Designing a minibinder against a VapC ribonuclease

The chemical problem at this site was to cover exposed hydrophobic side chains on a mostly helical surface while accommodating the charged and polar groups among them. The target was ribonuclease VapC from Microbacteriaceae, and the binder was a 77-residue helical miniprotein. All structures and binding outcomes here were computed, not measured.

Target sequence: MSVAAMEDAVLIDAATALYALSPSDPRSASCQAKLLDLASGKSRGYISTEMVQEVVFHRMRRTQNRAQSIEEGRGLIRSFTVLKFDDEVLDTSLNLIEQLPNVRGRDAVHAATALIYGIPKILSPDKDFDQIPGVTRIDPLASQDS

Starting binder: DELDEDEDELERLFEEALDELQRALRSGSGGFSEEYMSEFFLPALEFASALRRGDSEEARERAERFYRLLREYRRAA

Computed backbone of the complex, before any changes:
């Protein structure tokens, strides 16, 4: 991948996708717009294997519909580039947990994926990503007034 | 199927339709049932991705469903 392409790259967290999939939630439309921007735009949208797993399991619990939840995960896989979880990502995630007291386990994996693959931005409503050196958080809920 | 002038025009029409959807979502038009938005939103992402990748064959295959769902979105909003 070229350096210029990676500067436009954004890793999408599970929370953004979960809001987008819940249209009764007032945050849904903003998250849907951001995901559509990434799928259609010049910026490259990436997802981790853990992100897809997190979305599917959460949707199964909420909807009690396994088939639809699996299809939601597969739709994300078909729409974005999936980045692999391996022992290098795992080791980096453990280092983040050790060094940063408020980073939770799955958030650490998402952040570690971004760092290992050189993705400079994470699309997430979770401010805990603001503490990750080398990654800039984009808030999908931020105002669209400008 | 092979690329030709009709595929270039079709891709342009698809991009215009996606731009319209993006604007409607940003305007905060209205709510939809969870089932409708789940079925509509995923096809929209997949279609947008196909257009971005320049995969004209995949984009054409997805176009009929996308336009049908876009019309339903407009009617419900």
């Amino acid at each position: 991948m070229s350096v210029a392409a990676m500067e436009d790259a954004v890793l999408i967290d599970a929370a953004t996708a979960l809001y987008a999939l819940s249209p009764s939630d007032p945050r849904s439309a903003s998250c849907q717009a951001k995901l559509l921007d990434l799928a259609s735009g010049k910026s490259r949208g990436y997802i981790s294997t853990e992100m897809v797993q997190e979305v599917v399991f959460h949707r199964m619990r909420r909807t009690q519909n396994r088939a639809q939840s699996i299809e939601e995960g597969r739709g994300l896989i078909r729409s974005f580039t999936v980045l692999k979880f391996d022992d290098e990502v795992l080791d980096t995630s453990l280092n983040l947990i050790e060094q940063l007291p408020n980073v939770r386990g799955r958030d650490a994996v998402h952040a570690a994926t971004a760092l290992i693959y050189g993705i400079p931005k994470i699309l997430s409503p979770d401010k805990d990503f603001d503490q990750i050196p080398g990654v800039t958080r984009i808030d999908p809920l931020a105002s669209q007034d400008s | 199927d092979e690329l030709d002038e009709d595929e270039d025009e079709l891709e342009r029409l698809f991009e215009e339709a996606l731009d319209e959807l993006q604007r409607a979502l940003r305007s905060g038009s209205g709510g939809f049932s969870e089932e409708y938005m789940s079925e509509f939103f995923l096809p929209a992402l997949e279609f947008a991705s196909a257009l971005r990748r320049g995969d004209s064959e995949e984009a054409r295959e997805r176009a009929e469903r996308f336009y049908r769902l876009l019309r339903e979105y407009r009617r419900a909003a």

Substitutions always refer to the binder. Each round was compared with the parent sequence, meaning the best design up to that point.

Round 1. L25M/M37V/E39K/A44L changed a leucine grazing target A29 and Q32, a methionine on target P23, a glutamate without steady contact and an alanine just reaching target L36. The variant looked like a better binder in the prediction and became the parent sequence. M25 stayed peripheral, V37 kept the proline contact, and K39 stayed clear. L44 now packed against target L36, a plausible hydrophobic gain, though it was not tested alone.

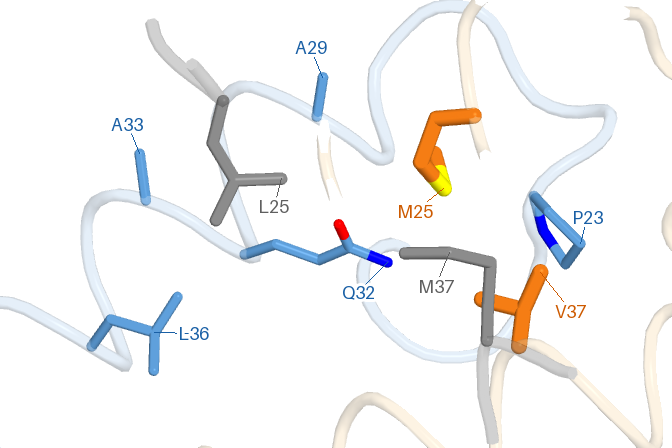
M37V and L25M near target P23, A29 and Q32, with old side chains gray, new ones orange and target residues blue. In every panel, a dashed line is a polar contact in that particular model; the text follows the consensus of the predictions, so the two can differ.

Round 2. F14W/L18E/S49T replaced a phenylalanine without steady contact, a leucine brushing target L36 and a serine hydrogen-bonded to the target S79 backbone. The modeled complex suggested looser binding. W14 reached target S40 and T49 kept the hydrogen bond, but E18 lost touch, and binder L45 and R52 gave up some packing. Placing a charge near the target's leucine may have contributed.

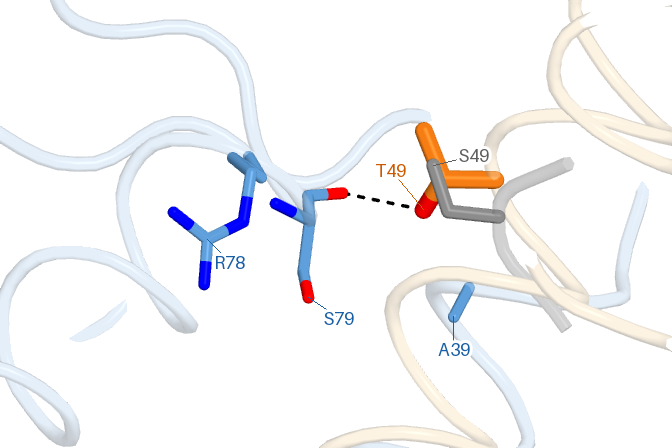
S49T beside target A39, R78 and S79.

Round 3. F41W/L44K/E46Y/R52H altered residues lying against target A20, Q32, L35 and L36 (F41), L36 (L44), G75 and R78 (E46), and A39 and S40 (R52). These rendered the binder far less sticky in the model, which found no reliable placement for it. A bulkier ring and a new charge on the hydrophobic patch were possible causes.

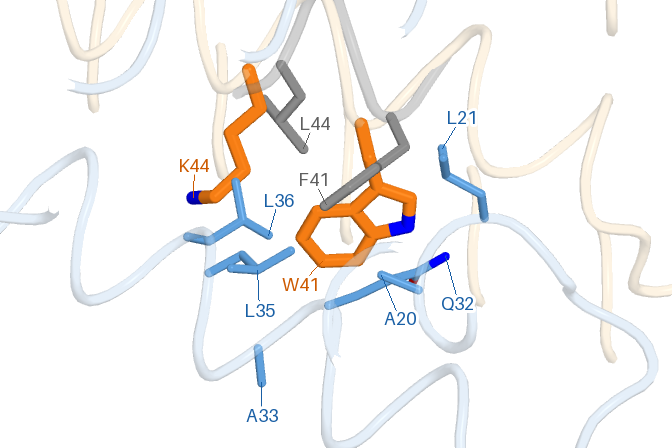
F41W and L44K laid onto the parent's pose, near target A20, Q32, L35 and L36.

Round 4. E34T/S38E/L45K replaced a glutamate salt-bridged to target R59 and R62, a serine hydrogen-bonded to target E72, and a leucine among target L35, L36, A39, S79 and F80. The variant was predicted to rank far below the parent sequence. Its position on the target was uncertain, but lysine in a greasy pocket and glutamate beside target E72 both looked chemically costly.

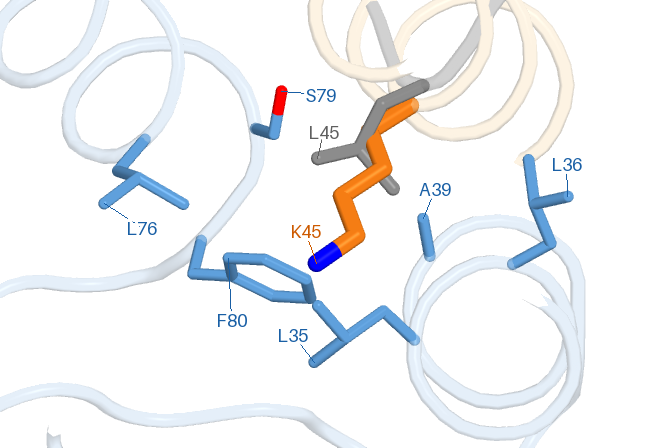
L45K laid onto the parent's pose, near target L35, L36 and F80.

Round 5. F14Y/E34D/S38T revisited the noncontacting F14, the salt-bridging E34 and the S38 bonded to target E72. This binder was expected to bind more avidly and was carried forward. Y14 packed on target S40, while D34 and T38 only grazed the target. Binder M25 and F32 picked up target A29 and P23, respectively. The lost salt bridges and hydrogen bond were apparently dispensable, perhaps offset by packing.

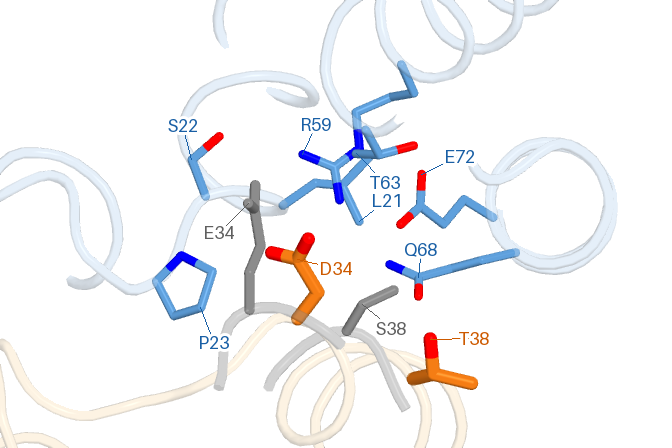
E34D and S38T near target P23, R59, Q68 and E72.

Round 6. Y36I swapped a tyrosine resting on target P23. Predicted binding went up, making this the parent sequence. I36 kept that contact, and binder M25, S33 and D34 gained target S28, P23 and Q68, respectively, though binder F32 and E46 lost some packing. The smaller side chain may have let its neighbors settle closer around the proline.

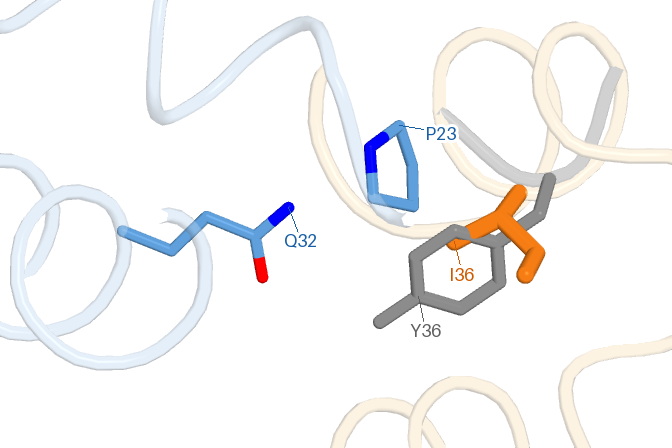
Y36I beside target P23 and Q32.

Round 7. V37D/L42V/L44Y changed a valine on target L21, P23 and E72, a leucine on target E72 and a leucine on target L36. The modeled variant looked like a far worse binder. V42 and Y44 still made contact, but D37 did not, the binder shifted, and its M25 left target P23, S28 and A29. Aspartate probably suited neither the nonpolar neighbors nor the acidic one.

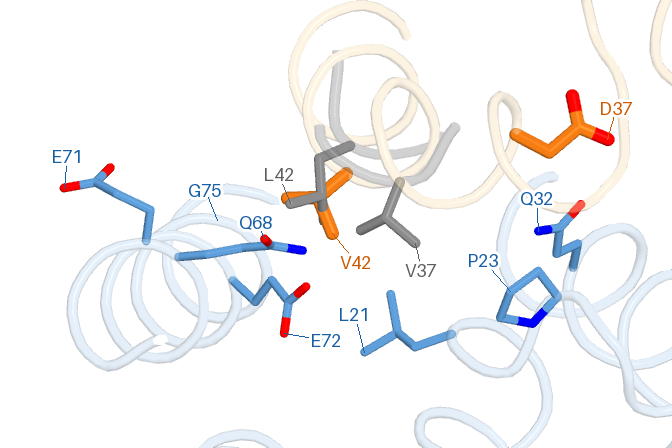
L42V and V37D near target L21, P23, E72 and G75.

Round 8. L44F alone changed the leucine on target L36. The modeled complex suggested much looser binding. F44 still touched that leucine, but binder M25 again lost target P23, S28 and A29, despite gains elsewhere. The rigid ring probably changed how the binder sat, so Y44 could also have mattered in round 7.

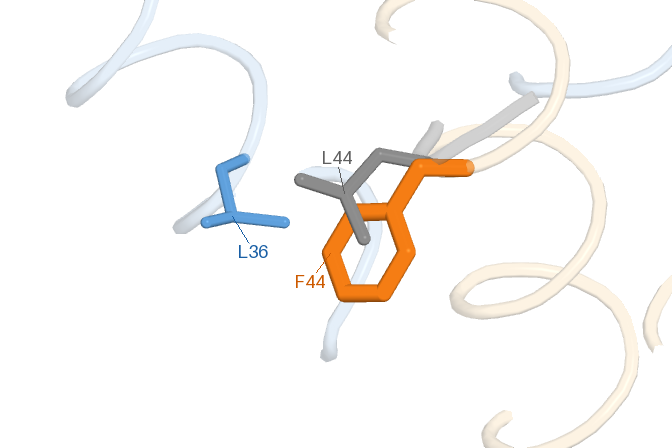
L44F against target L36.

Round 9. L21E/L45W/E46H replaced a leucine brushing target Q32 and L36, the leucine by target L35, L36, S79 and F80, and a glutamate salt-bridged to target R78. The model made this binder far less sticky. E21 lost contact and H46 lost the bridge. W45 lay against target G75, L76, S79 and F80, hydrogen-bonding to the serine but leaving target L35 and L36. Tryptophan may have been too large for leucine's place.

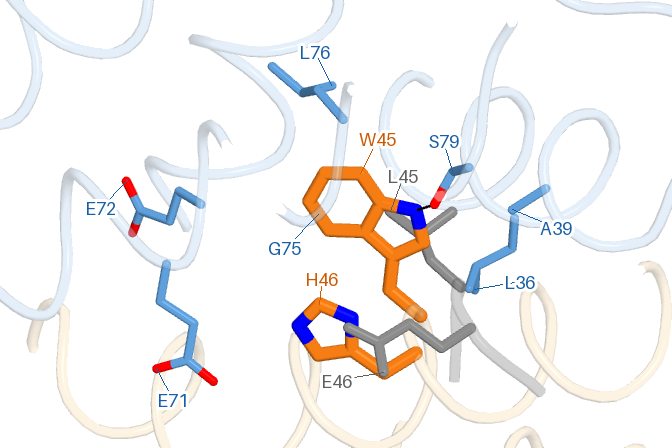
L45W and E46H near target L36, E71, G75, L76 and S79.

Round 10. L21Y/D34N/F41M/E46N altered the same peripheral leucine, an aspartate on target Q68, the phenylalanine spanning target A20, L21, Q32, L35 and L36, and the glutamate paired with target R78. The predicted ranking fell far below the parent sequence. Y21 hydrogen-bonded to target Q32, N46 did so to target G75, R78 and S79, and N34 met target P23. However, M41 missed target L35 and L36, and binder M25 lost packing. The new polar contacts seemingly could not compensate.

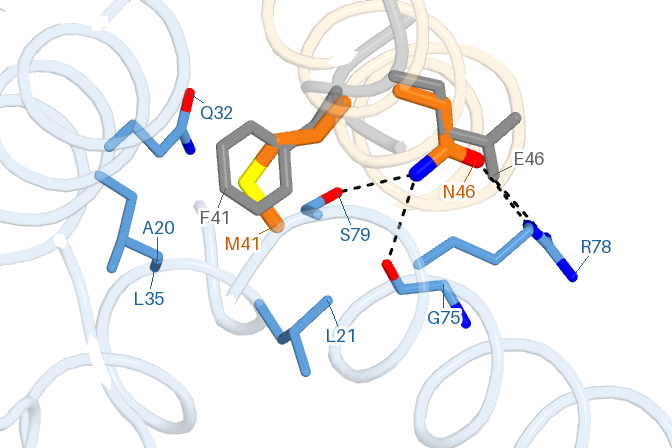
F41M and E46N near target A20, L21, Q32, R78 and S79.

Round 11. D34S/A48I/S49E/R52K changed residues on target Q68 (D34), A39 and S40 (A48), S79 (S49), and A39 through G41 (R52, with a backbone hydrogen bond). The variant was expected to bind far less avidly. No trustworthy complex emerged, though larger side chains at binder positions 48 and 49 might have crowded a close approach.

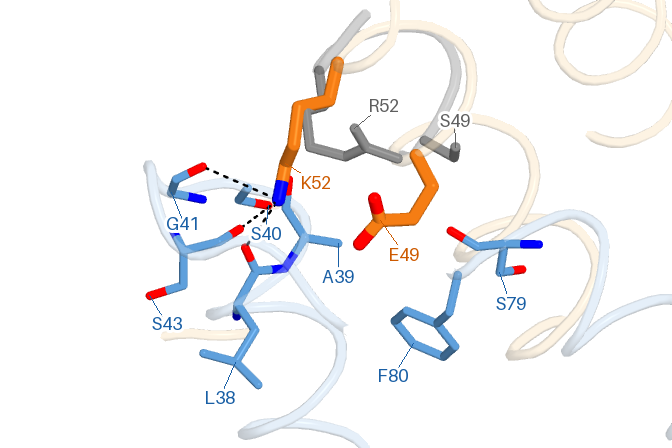
R52K and S49E near target A39, S40, G41 and S79.

Round 12. Y14E/I36K/L42F replaced a tyrosine grazing target L36 and S40, the isoleucine on target P23 and the leucine on target E72. Computed binding went down. E14 touched target L36 and F42 spread across target L21, E72, G75 and L76, but K36 left the proline, as did binder S33. Uncovering the proline may have outweighed the added packing.

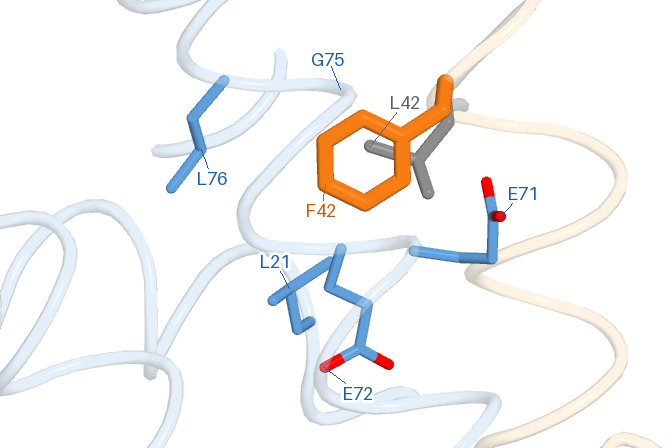
L42F near target L21, E72, G75 and L76.

Round 13. F41L/L44F/L45Q/A48V changed the binder residues covering target L35 and L36, plus the alanine on target A39 and S40. In the prediction this looked like a far worse binder, with no dependable binding position. L44F had been costly alone, and a smaller residue at 41 and a polar one at 45 could have compounded that.

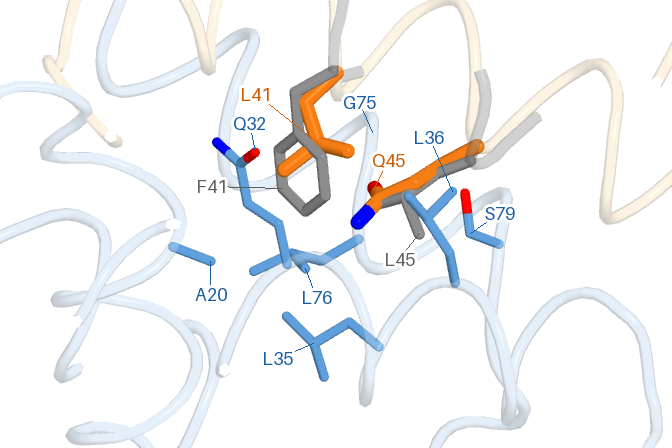
L45Q and F41L laid onto the parent's pose, near target A20, L35, L36 and S79.

Round 14. L18F/L45V/E46R replaced a leucine on target L36, the leucine reaching target L35 and F80, and the partner of target R78. Modeling suggested far looser binding and left the arrangement uncertain. Valine may have underfilled the pocket, while arginine would have faced a like charge.

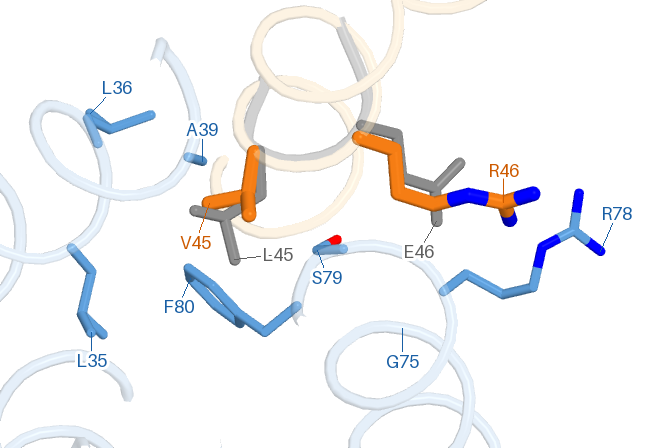
L45V and E46R near target L35, L36, R78 and F80.

Round 15. T38V/L44Y/A48L altered residues on target Q68 (T38), L36 (L44), and A39 and S40 (A48). These rendered the modeled binder far less sticky. V38 only grazed the target. Y44 and L48 kept their partners, but the binder shifted and its M25 lost packing, echoing the earlier aromatic substitutions at 44.

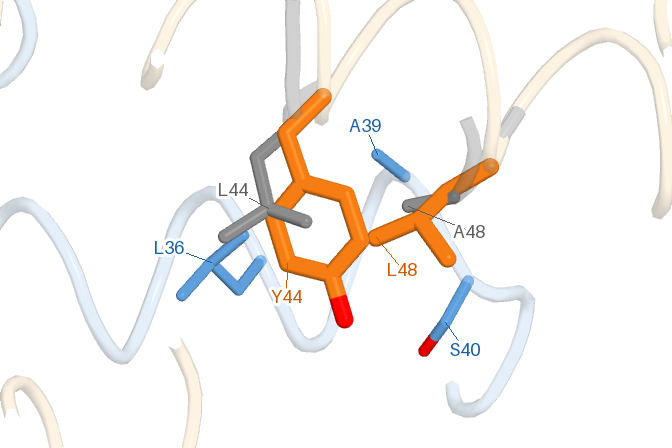
A48L and L44Y against target L36, A39 and S40.

Round 16. L42M/S49A/A77Q changed the leucine on target E72, the serine on target S79 and the noncontacting terminal alanine. The variant was predicted to rank above the parent sequence and replaced it. M42 added target L21 and G75, A49 kept its contact, and Q77 stayed clear. Binder R53 gained a hydrogen bond to the target R78 backbone. Methionine's flexible reach and alanine's compactness were both plausible contributors.

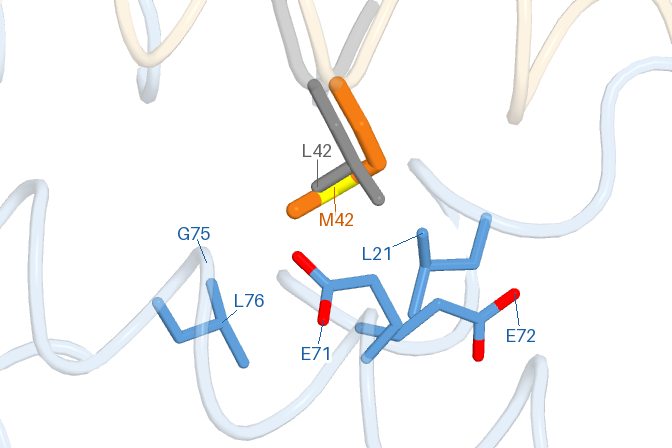
L42M near target L21, E72 and G75.

Round 17. D19G removed a first-helix side chain with no steady target contact. The binder was expected to bind about as avidly as the parent sequence, which was retained. G19 made no contact either, consistent with a position outside the interface.

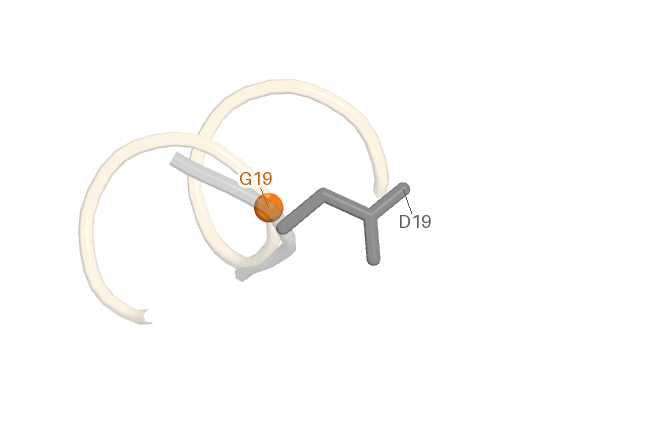
D19G, with no target residue close enough to draw.

Round 18. G30I replaced a loop glycine that also lacked steady contact. Predicted binding dropped sharply. I30 stayed off the target, yet binder M25 lost target S28, and binder S33 and I36 lost target P23. The loop may have needed glycine's backbone freedom to position those residues.

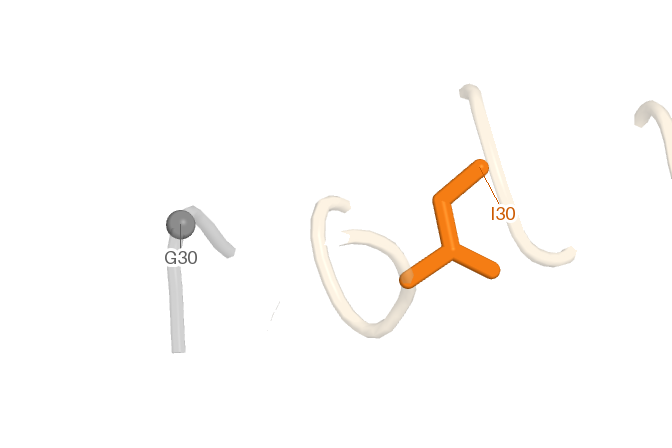
G30I with the old binder laid onto the new pose and no target residue close enough to draw.

The best design came from round 16 and carried the substitutions of rounds 1, 5, 6 and 16. It was predicted to bind far better than the starting binder, with a confidently modeled interface.

Final binder: DELDEDEDELERLYEEALDELQRAMRSGSGGFSDEIVTKFFMPLLEFAAALRRGDSEEARERAERFYRLLREYRRAQ

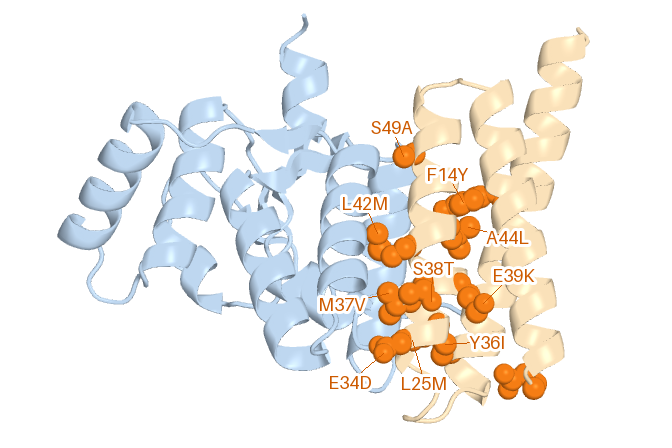
The final complex, with the target pale blue, the binder pale orange and side chains that differ from the start as orange spheres.

For this target, the predictions favored a closely fitted hydrophobic face on the binder's second helix. Binder F41, L44 and L45 covered the patch around target L35 and L36, while M25, I36 and V37 surrounded target P23 and flexible M42 reached target L21 and G75. Small residues at binder 48 and 49 suited the approach to target A39, S40 and S79. At the rim, binder E46 paired with target R78, and binder R52 lay along target A39 to G41.

The predictions argued most directly against an aromatic ring at binder 44 and against replacing loop G30 with a bulky, branched residue. With less certainty, because the substitutions came in groups, they also disfavored charges at binder 36, 37 or 45, resizing F41 or L45, enlarging A48, and trading nonpolar packing for extra hydrogen bonds.